A nanobody against a Poribacteria mRNA interferase

An arginine stands out at the binding site on this mRNA interferase from a Poribacteria bacterium: it lies on a strand rich in basic residues and meets three side chains of the starting nanobody. All structures and binding effects described here are computed, and none is measured.

Target: MSPKIPNPRRGEVWDINFDPTIGTEIKKTRPAVVLNINSIRHLKIRLVAPITSWNNQYSNKIWVVEIKPDAANGLSHVSGVDTMQMKGVDTTRFLNKRGRLKATDMDEINAAIVAIIDFV

Starting nanobody: QVQLVESGGGLVQAGGSLRLSCAASGAAISRLNITWFRQAPGKEREFVAAVFTDDGSTTYLPSVKGRFTISRDNAKNTVYLQMSSLKPEDTAVYYCGGWREGDSGYGDLEAYWGQGTQVTVSS

The two are predicted to dock like this:
Amino acid sequence: MSPKIPNPRRGEVWDINFDPTIGTEIKKTRPAVVLNINSIRHLKIRLVAPITSWNNQYSNKIWVVEIKPDAANGLSHVSGVDTMQMKGVDTTRFLNKRGRLKATDMDEINAAIVAIIDFV
Amino acid sequence: QVQLVESGGGLVQAGGSLRLSCAASGAAISRLNITWFRQAPGKEREFVAAVFTDDGSTTYLPSVKGRFTISRDNAKNTVYLQMSSLKPEDTAVYYCGGWREGDSGYGDLEAYWGQGTQVTVSS
Repeated sequence: MSPKIPNPRRGEVWDINFDPTIGTEIKKTRPAVVLNINSIRHLKIRLVAPITSWNNQYSNKIWVVEIKPDAANGLSHVSGVDTMQMKGVDTTRFLNKRGRLKATDMDEINAAIVAIIDFV
Repeated sequence: QVQLVESGGGLVQAGGSLRLSCAASGAAISRLNITWFRQAPGKEREFVAAVFTDDGSTTYLPSVKGRFTISRDNAKNTVYLQMSSLKPEDTAVYYCGGWREGDSGYGDLEAYWGQGTQVTVSS
């Protein structure tokens, strides 16, 4: 019997298998945050951004959002949400729920996305 | 105020079992998402297991899956972490964290930490 198919909600942090990939695309199993609105969760795809360990080089990159670990988000250390690696993934790529980002973190991620897509 | 208190840690031989408790006061455990973390000396804090209120789902660190079980007892206002087949690498301070959406309802999350309980697994 196959496991239950995940139905991730916006703002949730999950371990996601990104493989296989090509070039500079995000690889391996990594935590990621769900970005899409909840009203389309009937779809088998989710828009996600991967979460990586924070590096001080990221402080000058408008597309990387700093996230401090807390009990709600399930992260182990200061991390960065890489909105340039945002992608649609099938729900079967979702492995383990870790938690959820707070609203202020989601607001910063929205701002980063808006900036990199030149929204007017 | 919401408080979380861990208990049940101790010294155990490899292959043994322990049950950790995360008892809540000031809020019903049924309304809290509970996550266990652990931190070994010189290592970063590590996600271990979680139980979520929206669907009752559970998540486990891959290295403990099948050995650890998280469960909720609403009557005792407590979440348990049953640990079996313990290994020396499971030695750490274990913390429970709790979180829920705040009363404002605007996605402002309230988060709480326990003090931690030591688990030591000898060879």

Numbering is sequential along each chain rather than by an antibody scheme. The nanobody's CDR2 and CDR3 loops meet the target's N96–A103 stretch, while its framework rests against the loop spanning target D70–H77. Each candidate makes one binder edit to the template, the best design so far.

Candidate 1. Following E101N in CDR3, the complex is predicted to be far less stable. E101 forms a salt bridge with that arginine, target R100, whereas the variant has no reliable pose. Asparagine is shorter and neutral, so losing the charge pair is a likely cause.

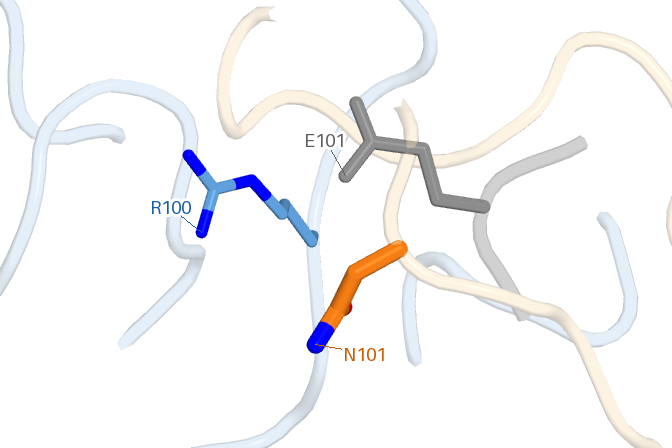
E101N beside target R100, with the old side chain in gray, the new one in orange and the target in blue. Each close-up shows one of several predicted models, with close polar atoms joined by dashes; the text goes by what most predictions agree on, which may be fewer bonds.

Candidate 2. With G107I in CDR3, predicted binding is much weaker than for the template. G107 makes a backbone-to-backbone hydrogen bond with target A103, and no convincing pose survives the edit. A branched side chain may prevent the close approach or backbone shape that glycine allows.

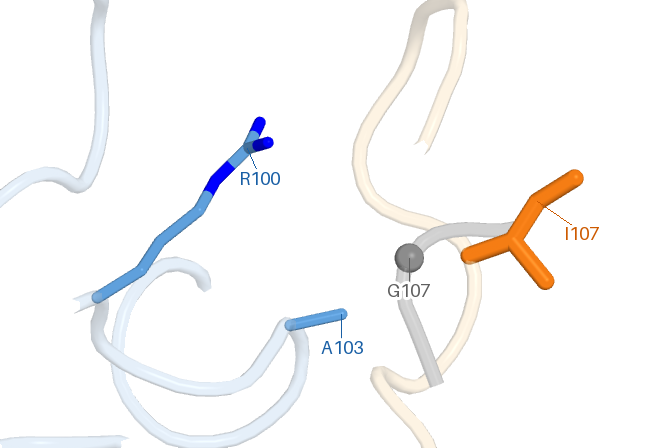
G107I with target R100 and A103.

Candidate 3. The modelled grip of the CDR2 variant D54Y is far looser than before. D54 forms a salt bridge with target K97, although it also lies near the like-charged target E12. Tyrosine removes both the attraction and the repulsion, and the pose becomes uncertain, suggesting that the attraction matters more.

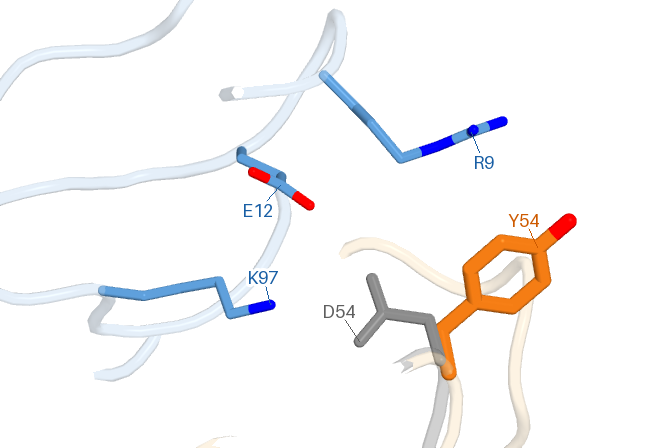
D54Y, overlaid on the template's pose, with target R9, E12 and K97.

Candidate 4. In the calculations, L109I in CDR3 appears to boost binding. Leucine packs against target R100 and K102, while isoleucine keeps only K102, so the contacts do not explain the gain. Branching nearer the backbone may help steady the loop. I109 enters the template.

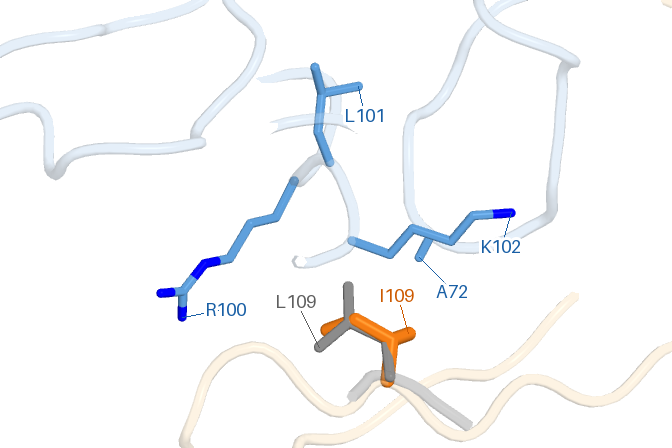
L109I with target A72, R100, L101 and K102.

Candidate 5. The predicted verdict on G98D in CDR3 is strongly detrimental. G98 only grazes target A71, yet the variant finds no dependable pose. Little direct contact is at stake, so a charged side chain may instead disturb the base of the loop.

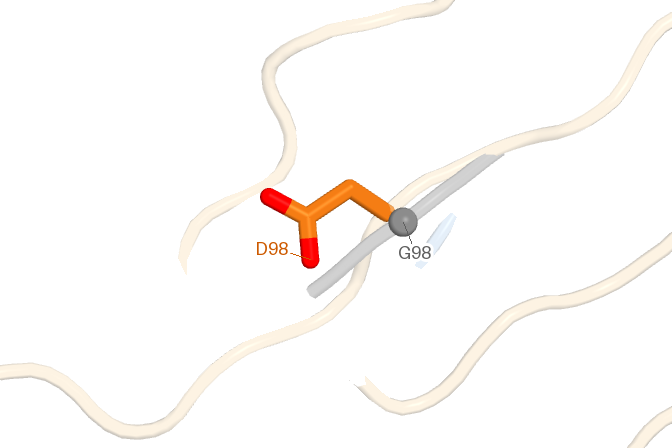
G98D, overlaid on the template's pose, with no target residue near enough to draw.

Candidate 6. For W99L in CDR3, the computed outcome is sharply negative. The tryptophan lies against target A71, A72, G99 and R100, bridging the loop and the strand. The leucine variant cannot be placed with confidence, probably because its smaller side chain cannot cover both surfaces.

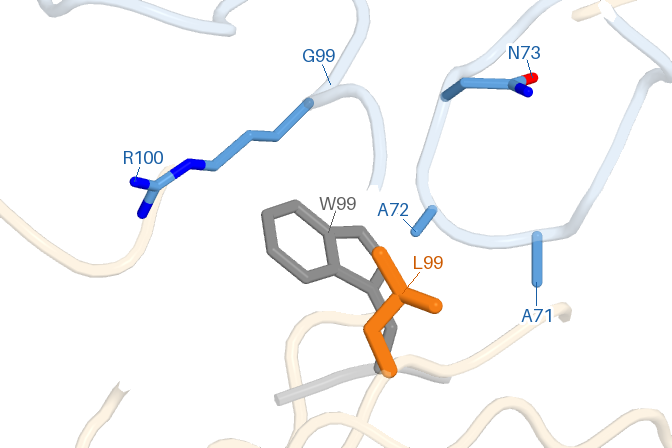
W99L, overlaid on the template's pose, with target A71, A72, N73, G99 and R100.

Candidate 7. Following T59H in CDR2, the modelled complex is more stable. Threonine packs against target N96 and K97 and hydrogen-bonds to the K97 backbone. Histidine preserves these contacts and also reaches target W14. The added ring contact plausibly outweighs losses at binder F47, which gives up its packing on target G74 and its backbone hydrogen bond to target S76. H59 is carried forward.

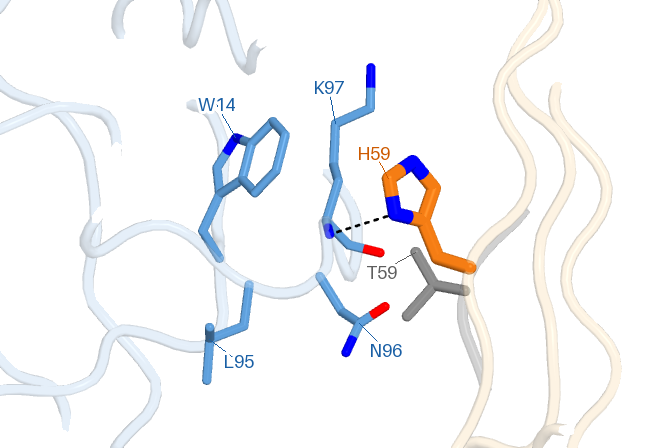
T59H with target W14, L95, N96 and K97.

Candidate 8. With D55Q in CDR2, binding is expected to be much weaker. D55 forms a salt bridge with target K97 in the starting design, but in the current template it only brushes that lysine and target K4. The variant has no reliable pose. Such light contact hardly explains the loss, though a negative charge near two lysines may help even at a distance.

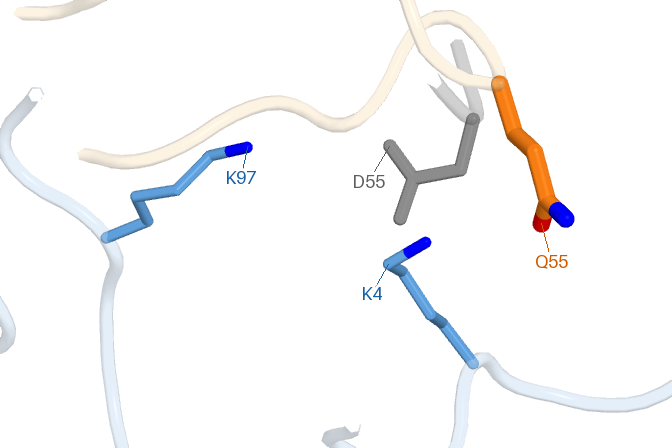
D55Q with target K4 and K97.

Candidate 9. The CDR3 variant Y106N has a tighter predicted grip than before. Tyrosine rests against target R10 and A103, whereas asparagine merely skims A103. The gain therefore comes with less contact, perhaps because the bulky ring hinders the seating of the loop. N106 joins the template.

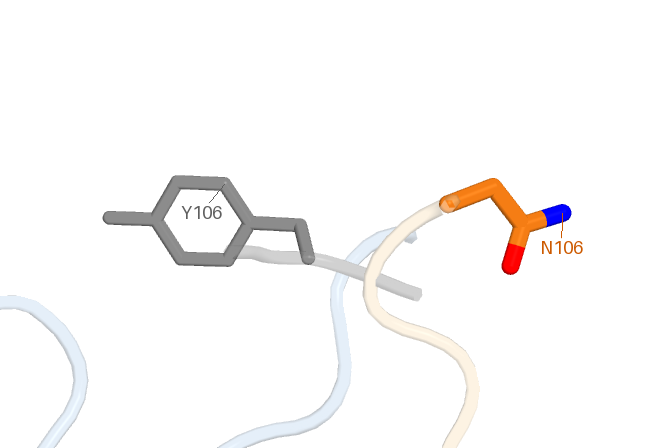
Y106N, with the earlier binder overlaid on the new pose and no target residue near enough to draw.

Candidate 10. In the models, D54N in CDR2 appears to compromise binding severely. Asparagine nearly matches aspartate in shape and removes the repulsion from target E12, but it cannot form the salt bridge with target K97, and the pose is again uncertain. Together with D54Y, this points to charge, more than size, as the requirement.

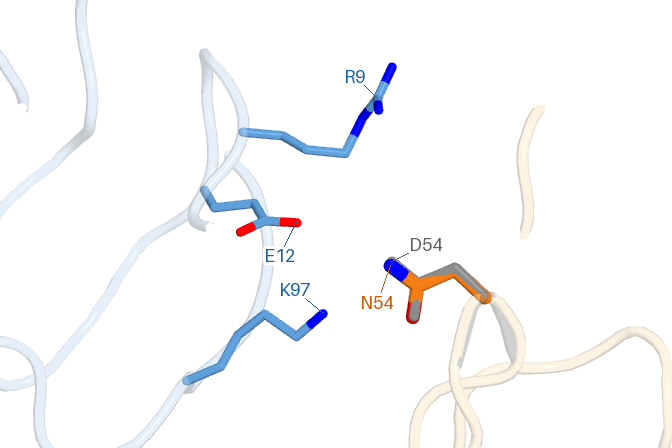
D54N, overlaid on the template's pose, with target R9, E12 and K97.

Candidate 11. H59F in CDR2 is predicted to be highly detrimental. Phenylalanine still packs against target W14, N96 and K97, but it loses the hydrogen bond to the K97 backbone. Threonine and histidine both make that bond, which suggests that a ring helps here only if the polar contact is kept.

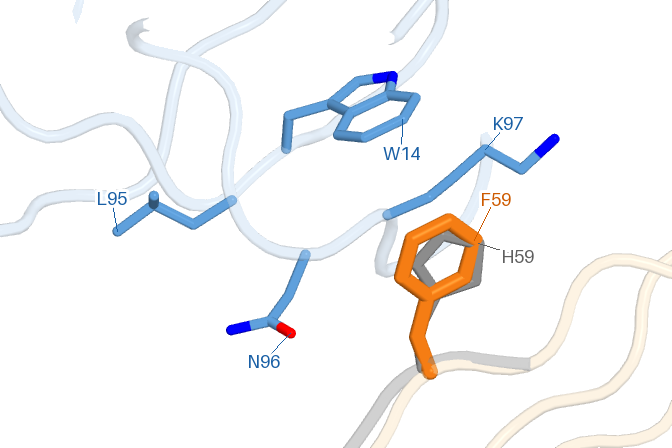
H59F with target W14, L95, N96 and K97.

Candidate 12. The computed effect of E101G in CDR3 is strongly negative. Glutamate both packs against target R100 and pairs with its charge, while glycine makes no lasting target contact. Binder W99 also loses its packing on target G99. As with E101N, the missing salt bridge is the likely cause, and it may help position the neighbouring tryptophan.

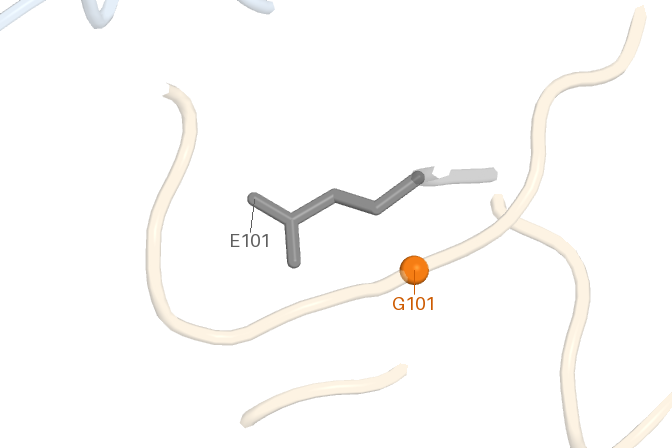
E101G, with the earlier binder overlaid on the new pose and no target residue near enough to draw.

Candidate 13. Following T58K in CDR2, the predicted complex is about equally stable. Neither residue holds a contact with the target, which probably explains why an added positive charge is tolerated beside H59. The template keeps T58.

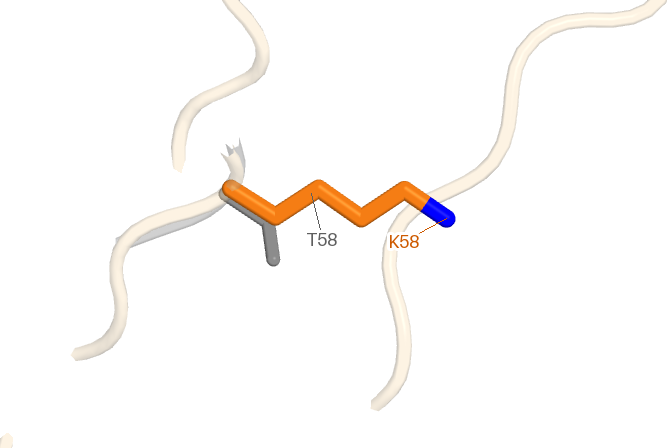
T58K, with no target residue near enough to draw.

Candidate 14. With D103R in CDR3, modelled binding is about the same as for the template. Neither side chain engages the target consistently, so even a charge reversal seems to matter little. Binder D103 stays.

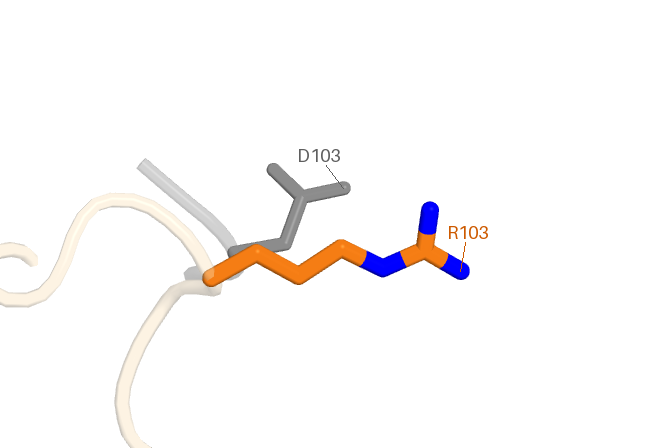
D103R, with no target residue near enough to draw.

Candidate 15. The computed grip of the CDR3 variant N106D is no tighter or looser than before. Both residues make only glancing contact with target A103. Their equivalence suggests that the earlier gain comes from replacing tyrosine with something small, whether neutral or acidic. N106 remains.

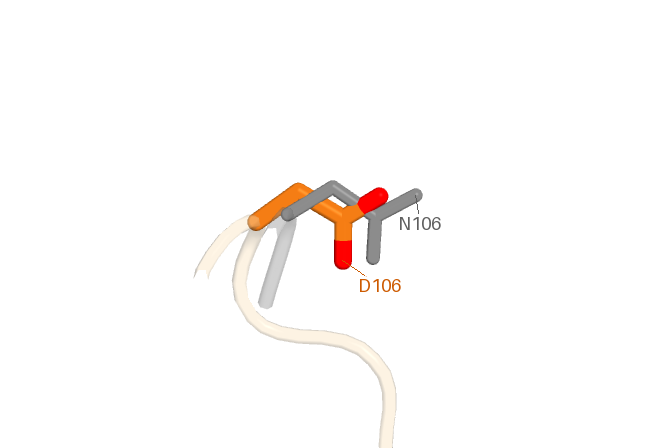
N106D, with no target residue near enough to draw.

Candidate 16. In the predictions, F52Y in CDR2 appears to be neutral. Phenylalanine packs along target K97, R98 and G99. Tyrosine adds hydrogen bonds to the backbone of all three but loses the packing on R98. That loss, or the cost of stripping water from the hydroxyl, may cancel the new bonds. The template keeps F52.

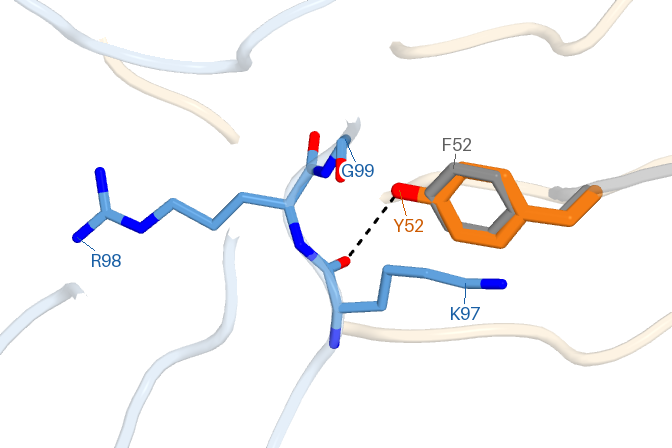
F52Y with target K97, R98 and G99.

The best design overall is candidate 9, which combines L109I, T59H and Y106N. It has a confidently modelled interface and is predicted to bind far better than the starting nanobody.

Final nanobody: QVQLVESGGGLVQAGGSLRLSCAASGAAISRLNITWFRQAPGKEREFVAAVFTDDGSTHYLPSVKGRFTISRDNAKNTVYLQMSSLKPEDTAVYYCGGWREGDSGNGDIEAYWGQGTQVTVSS

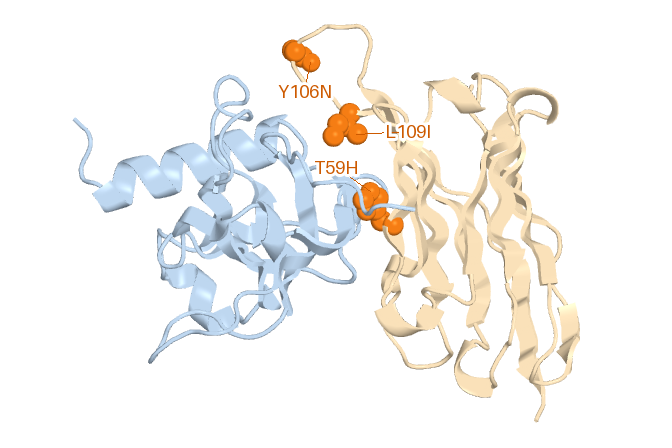
The final complex, with the target in pale blue, the binder in pale orange and side chains that differ from the start as orange spheres.

For this target, the predictions favor acidic partners for the basic strand: binder D54 for target K97, binder E101 for target R100, and binder D55 nearby. They favor a broad ring at binder 99, an aromatic ring at 52, and a histidine at 59 that reaches target W14 while bonding to the K97 backbone. Isoleucine suits binder 109, where it finally packs against target A72, R100 and K102, and a small polar residue suits 106. Framework residues F37, E44, R45, F47, Y60 and W113 complete the modelled interface, though none is varied here.

The predictions argue against neutralizing the three acids, shrinking W99, removing the hydrogen bond at 59, or replacing binder G98 and G107 with charged or bulky residues. Binder positions 58 and 103 tolerate the basic residues tried, with no predicted gain.